# Fitting a minibinder to the helices of a CopG family regulator

A binder for this site has to cover exposed aromatic and aliphatic side chains while accommodating the arginines and acidic residues scattered among them. The target was a CopG family transcriptional regulator from Actinomycetes, or possibly one domain of it, and the binder was a 94-residue miniprotein. All structures and binding outcomes here came from computation, and none was measured.

Target sequence: MGETGETETPYSVGEGPATRVSLSLPEGTAEAIRRRVGKREFSAFITEAVERELRGQILDEYLADYERRNGPISEPEQERARRVFDEVFAEEGQWPTAS

Starting binder: SESLSEAYDEFKKELEKQVKKNGFKNPPYEKIAKIILELLKKAIDGDEEAIEEVRALLLQFLRVLRNAERSGEVTVDDKLLEKIPEVLEALEEQ

Computed backbone of the complex, before any changes:
Amino acid sequence: MGETGETETPYSVGEGPATRVSLSLPEGTAEAIRRRVGKREFSAFITEAVERELRGQILDEYLADYERRNGPISEPEQERARRVFDEVFAEEGQWPTAS
Amino acid sequence: SESLSEAYDEFKKELEKQVKKNGFKNPPYEKIAKIILELLKKAIDGDEEAIEEVRALLLQFLRVLRNAERSGEVTVDDKLLEKIPEVLEALEEQ
């Protein structure tokens, strides 16, 4: 899982000390960010968005790899699992708040 | 199995932390957690139907969390995202 990392760092997405990087954005993109969060939170907005995308890609890759290794879960069993979640969440009407 | 039992203990501890952090205002986690934990106990005892059932629930849990994370609706705790695959890998060893 971390064997392809060039740094061999133990850090997962979002972990470890901050490191400085440089990037360029089209002016329209930079202005849109500033409108939403202001100048002081510009870096935090970018960090959160990038980490969100990376986690999504990592999960997509894991799910695809899991299915390749084990085969797809049968459609009836998948439907049963989806129904359990749908029923619990419909009853409560809320999604969990992370951290 | 010993491997699954260890993964269960770690997963349970992480779920309990998440429930405490969200309090009881997030009942879907608590109810989902109870269902998964009960099936995992049966899977540890070798119940083949429980193994298949909880595997499907854990995969669906990852899909729900992935959708929630990528939509920006919530920020999912990194520890929970790590423990679910660990349980799934332990179930494969069964």

The binder's helix 2 lay against the target's F85, V88 and F89. Helix 3 ran from that patch to the target's L59, Y62 and Y66, where helix 4 joined it. Each mutant was made from the current lead, initially the starting binder, and compared with it.

## Around the target's aromatic rings

With F61W and E92D, the binder's engagement with the target was predicted to be preserved. In helix 3, tryptophan met the target's F85 as phenylalanine had. In helix 4, the shorter aspartate gave up a salt bridge to the target's R69 and hydrogen-bonded to its Y66 instead of N70.

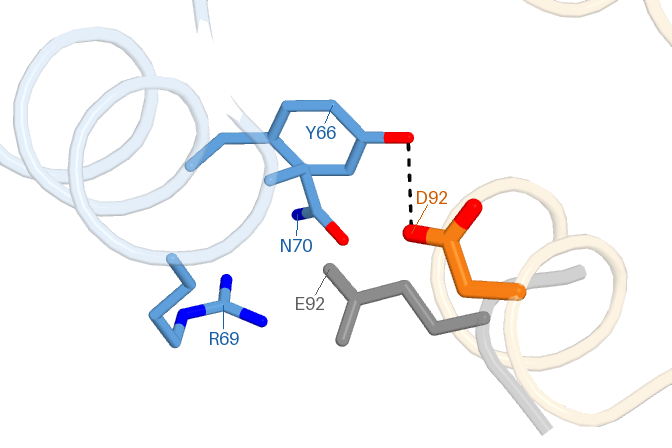
E92D beside the target's Y66, R69 and N70, with the old side chain gray, the new one orange and target residues blue. In every panel, a dashed line is a polar contact in that particular model; the text counts only contacts that most of the models share.

In the presence of Q60T and V74I, predicted binding appeared unaffected. Threonine kept glutamine's contact with the target's F85, while loop position 74 made no lasting contact in either form.

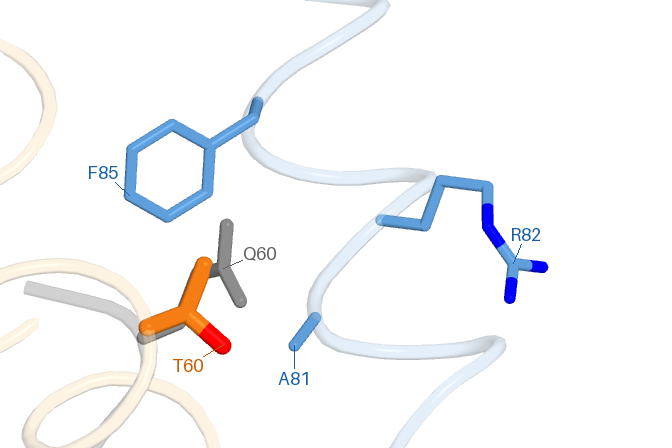
Q60T with the target's A81, R82 and F85.

The modeled complex suggested that A56G and L57M, both in helix 3, left binding about the same. Glycine retained only a trace of alanine's contact with the target's E77. Methionine covered the same target residues as leucine, A81, V84 and F85, consistent with one flexible hydrophobe standing in for another.

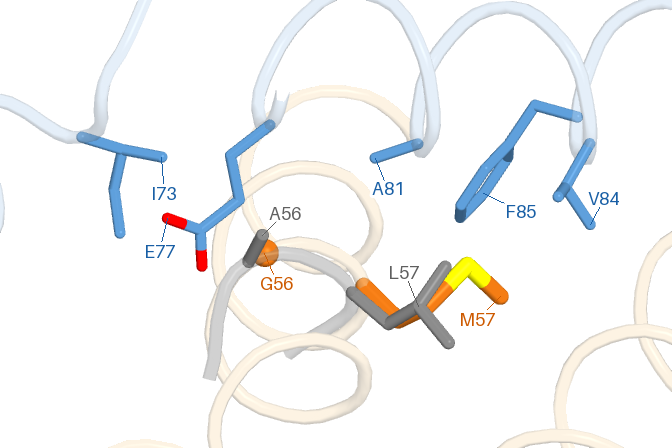
L57M and A56G with the target's E77, A81, V84 and F85.

## The edges of helices 2 and 3

What I32A, R70A and V76P produced was essentially unaltered predicted binding. Alanine 32 still reached the target's F85 but no longer its V88, and loop position 76 stayed clear of the target. Alanine 70 gave up salt bridges to the target's E53 and D60, perhaps cheaply because exposed ion pairs compete with water.

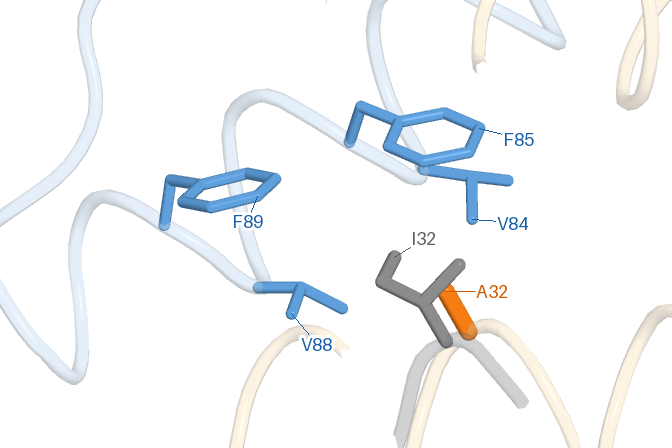
I32A with the target's V84, F85, V88 and F89.

Carrying K31E and R70K, the binder was expected to bind like the current lead. Reversing the charge at 31 removed a salt bridge to the target's E91 and most contact with its V88. Lysine 70 kept the positive charge but none of arginine's steady contacts, so neither position's bridges seemed essential.

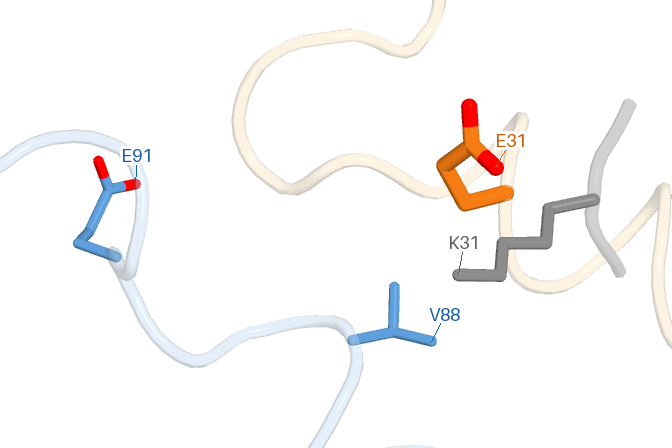
K31E with the target's V88 and E91.

Once K31R and Q60H were in the sequence, predicted affinity was about unchanged. Arginine reproduced lysine's contacts with the target's V88 and E91. Histidine extended position 60's reach from the target's F85 to A81 and R82, without an evident net gain.

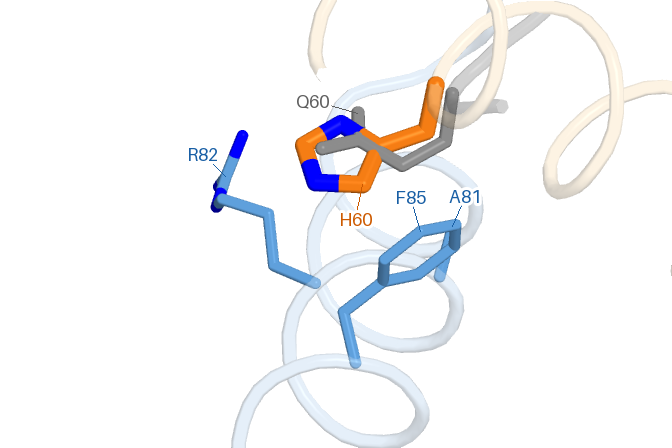
Q60H with the target's A81, R82 and F85.

## Facing the target's F85 and F89

If the binder took on N22Q, E53N and V64L, the model indicated, its engagement would be impaired. Loop position 22 stayed off the interface, and asparagine 53 reduced a salt bridge with the target's R80 to a hydrogen bond. Leucine 64 reached past the target's F85 to F89, while binder E92 lost its polar links to the target's R69 and N70. No single change could be blamed.

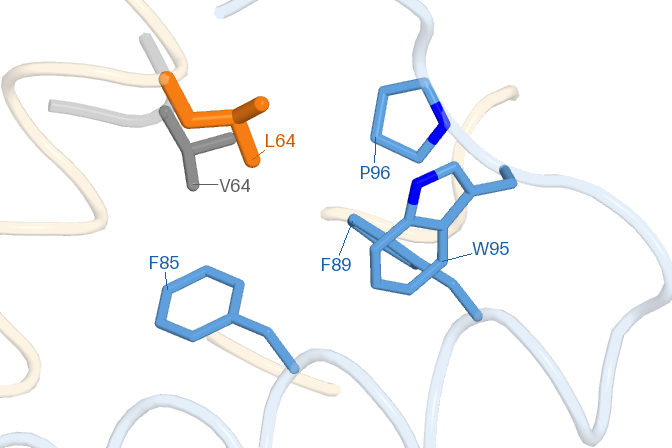
V64L with the target's F85, F89, W95 and P96.

With I32F, V64I and R70F present, modeled binding appeared diminished. Phenylalanine 32 traded the target's V88 for F89, and isoleucine 64 added the target's W95 and A98. Phenylalanine 70 only grazed the target and made no salt bridges. Since earlier mutants had tolerated losing those bridges, added bulk beside the target's F85 was a plausible cause.

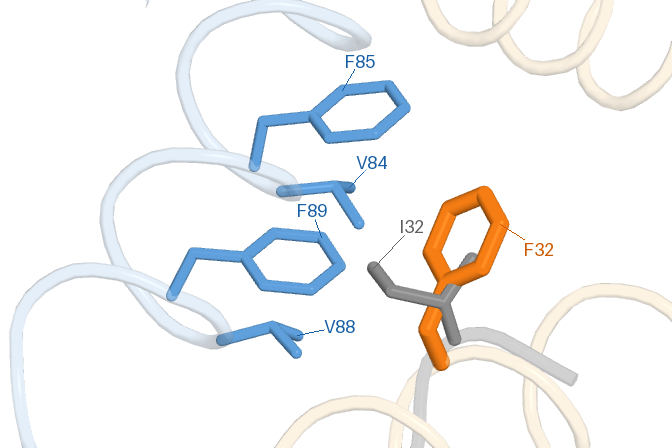
I32F with the target's V84, F85, V88 and F89.

## The starts of helices 2, 3 and 4

The model suggested that P27K, P28A and D78S together tightened binding. Lysine 27 only brushed the target's E92, which proline had rested against, while alanine 28 kept the target's F89 and E92 and added V88. Serine 78, in helix 4, gave up a salt bridge to the target's R55. Removing the prolines may have let helix 2 settle differently, as binder I32 now also reached the target's V84. This mutant became the current lead, with all three changes carried forward.

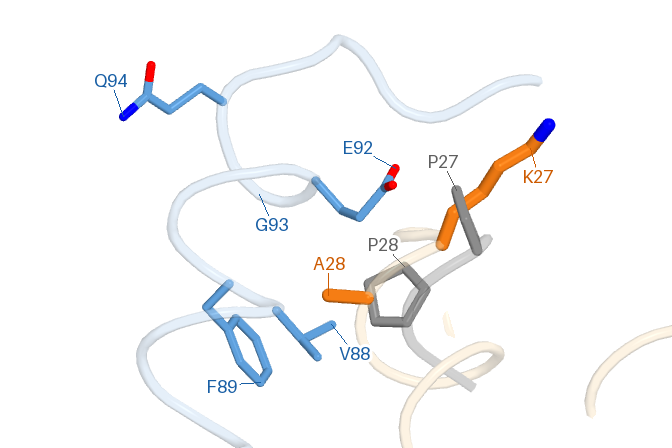
P28A and P27K with the target's V88, F89 and E92.

What E52P and F61Y yielded in the model was much the same binding. Proline 52 rested against the target's E77, which glutamate had only skimmed. Tyrosine 61 kept the contact with the target's F85, as tryptophan had, suggesting that any of these rings could serve.

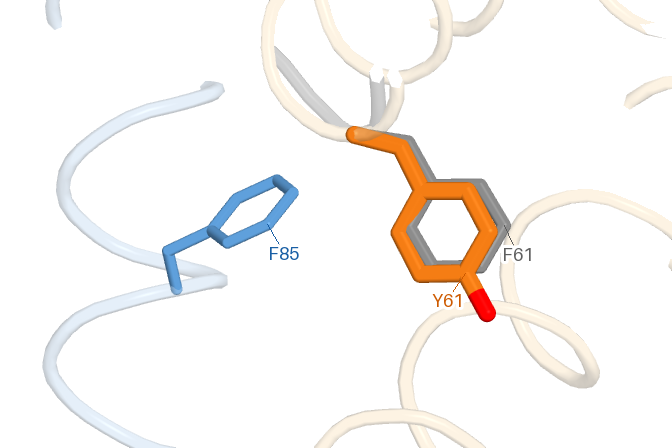
F61Y with the target's F85.

Carrying Y29S and E53Q, the binder was predicted to match the current lead. Serine 29 lost tyrosine's contact with the target's F89, though binder F24 picked up the target's W95, possibly compensating. Position 53 only grazed the target's E77, with or without its charge.

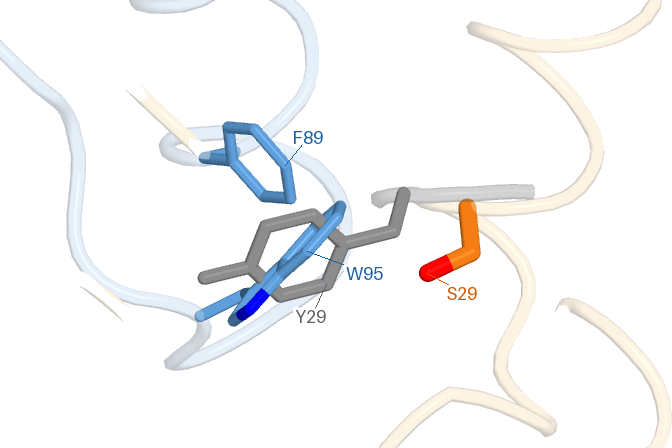
Y29S with the target's F89 and W95.

## Along the target's R52 to R69

Once E52V, L62F and E89Y were in place, computed affinity was lower. Valine 52 leaned on the target's E77, and phenylalanine 62 left the target's Y62 for L59 while keeping L63. In helix 4, glutamate 89 had hydrogen-bonded to the target's Y62 and paired with its R69. Tyrosine bonded to the target's D65 and Y62 backbone instead, but could not supply the charge. Disturbing both sides of that target ring may have been costly.

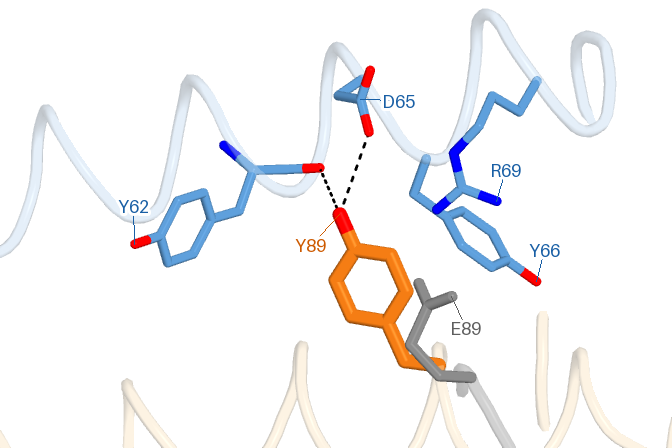
E89Y with the target's Y62, D65, Y66 and R69.

When the binder took on E69D and V76P, its predicted engagement was enhanced. In helix 3, the shorter aspartate kept the salt bridge to the target's R55, and a backbone hydrogen bond replaced simple contact with its R52. Proline 76 only grazed the target's R55 but may have stiffened the loop, and binder S78 now met the target's V13. V76P had appeared earlier in a neutral mutant, but neither change was tested alone. Both were carried forward in the new current lead.

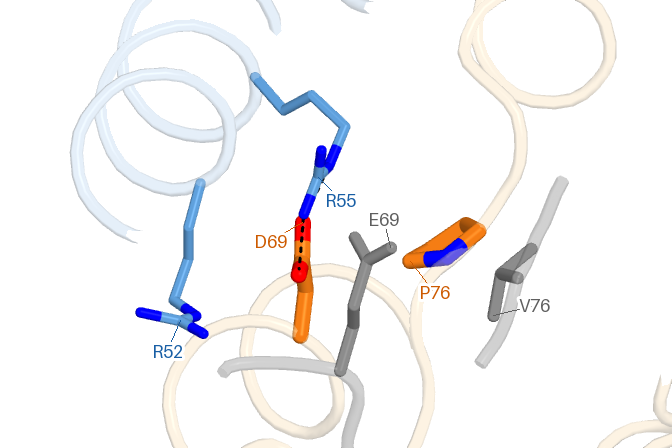
E69D and V76P with the target's R52 and R55.

## The hydrophobic faces of helices 2 and 3

In the presence of I32P and Q60L, predicted binding appeared weaker. Proline traded the target's V84 for F89, and binder A28 lost the target's V88. Leucine 60 spread from the target's F85 onto A81 and R82, as histidine had done in a neutral mutant. That cast suspicion on proline, which lacks the backbone hydrogen that helices rely on.

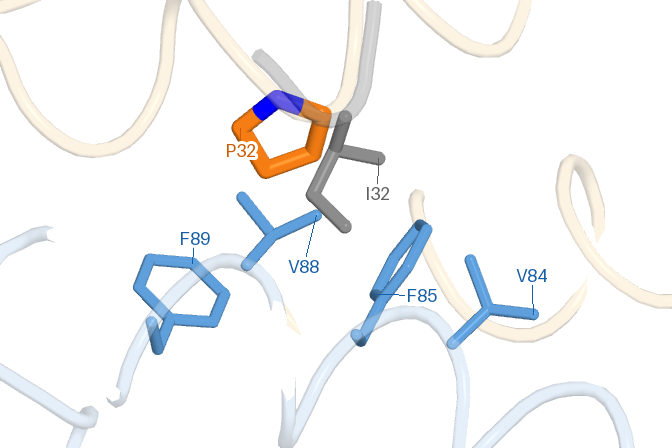
I32P with the target's V84, F85, V88 and F89.

The modeled complex indicated that L59Y and E89I loosened binding. Tyrosine 59 kept the target's Y66 and I73, added L63 and hydrogen-bonded to E67. Isoleucine 89, however, lost both polar links to the target's Y62 and R69, and binder L62 and L88 also left that tyrosine. The new contacts apparently did not make up for this.

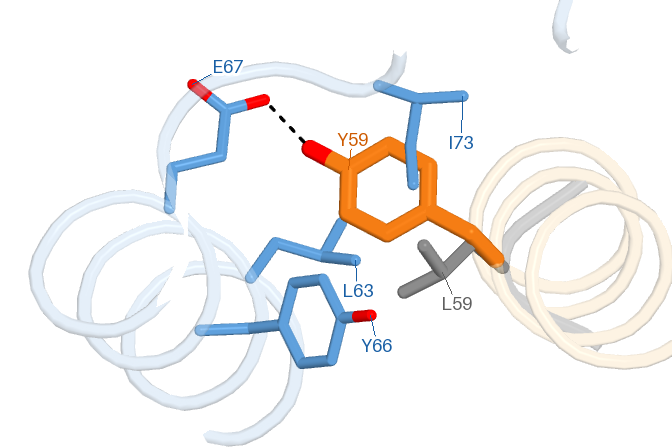
L59Y with the target's L63, Y66, E67 and I73.

## Helix 4 and the target's N-terminal loop

What K31M, A56K and S78V produced was far weaker predicted binding. Methionine 31 lost salt bridges to the target's E91 and E92. Lysine 56 put a positive charge near the target's R80, where alanine had been unobtrusive. Valine 78 touched the target's S12, V13 and R55 but lacked serine's hydrogen bond to the V13 backbone. Repulsion and lost polar contacts may have added up.

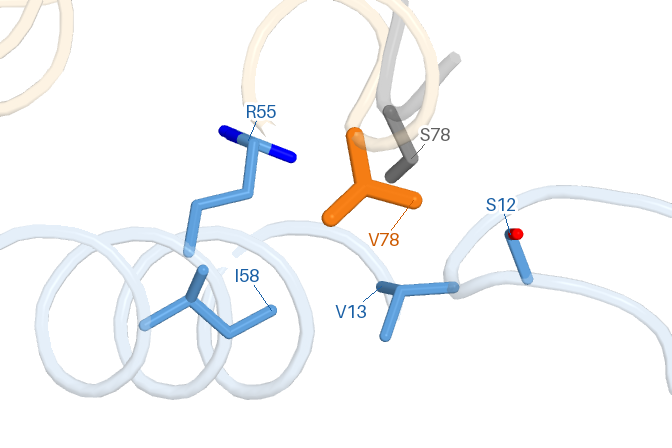
S78V with the target's S12, V13, R55 and I58.

Carrying K31Y, S78W and E89Y, the binder was predicted to bind worse than the current lead. Tyrosine 31 kept the target's V88 without the salt bridges. Tryptophan 78 spread over the target's V13, E51, L54, R55 and I58 but lost the backbone hydrogen bond. Tyrosine 89 lay against the target's Y62 and R69 without glutamate's polar links. Broader contact seemed a poor substitute for matched polarity.

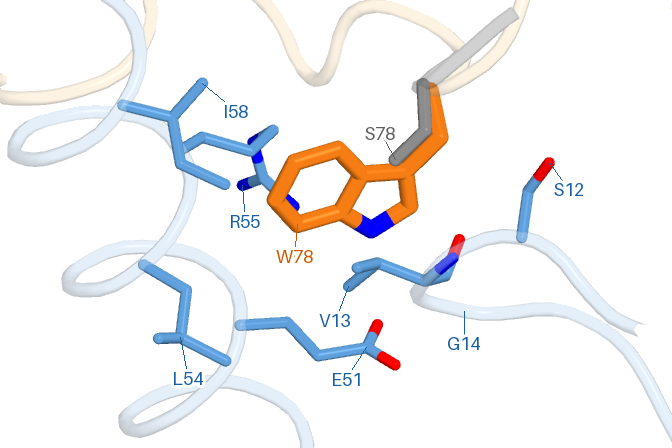
S78W with the target's V13, E51, L54, R55 and I58.

## The whole interface

The best design combined P27K, P28A, E69D, V76P and D78S. It was predicted to bind far better than the starting binder, with a confidently modeled interface.

Final binder: SESLSEAYDEFKKELEKQVKKNGFKNKAYEKIAKIILELLKKAIDGDEEAIEEVRALLLQFLRVLRNADRSGEVTPDSKLLEKIPEVLEALEEQ

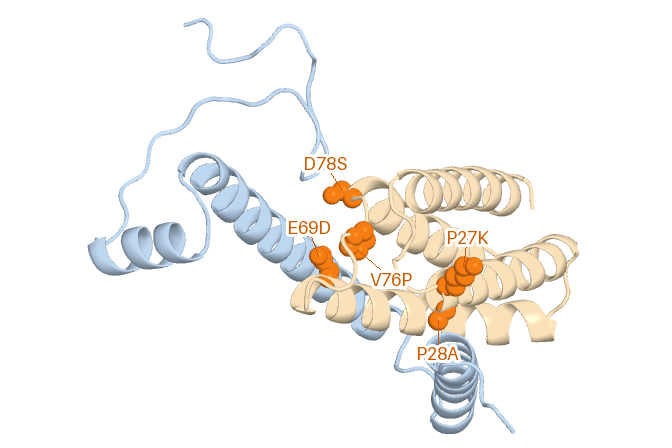
The final complex, with the target pale blue, the binder pale orange and side chains that differ from the start as orange spheres.

The predictions favored a binder that covers both hydrophobic patches. Against the target's V84, F85, V88 and F89, that meant a small residue at binder position 28, modest aliphatic side chains at 32 and 64, leucine or methionine at 57, and an aromatic ring at 61. Around the target's Y62 and Y66, the model kept leucines at binder positions 59, 62 and 88.

The favored polar residues were aspartate at binder position 69 for the target's R55, serine at 78 for its V13 backbone, and glutamate at 89 for its Y62 and R69. Binder positions 31, 60 and 70 accepted several substitutions, so their original contacts looked negotiable.

Because changes came in groups, the warnings remain inferences. The predictions argued against proline or phenylalanine at binder position 32, enlarging 64, a positive charge at 56, and hydrophobic replacements at 78 or 89, even when these touched more of the target.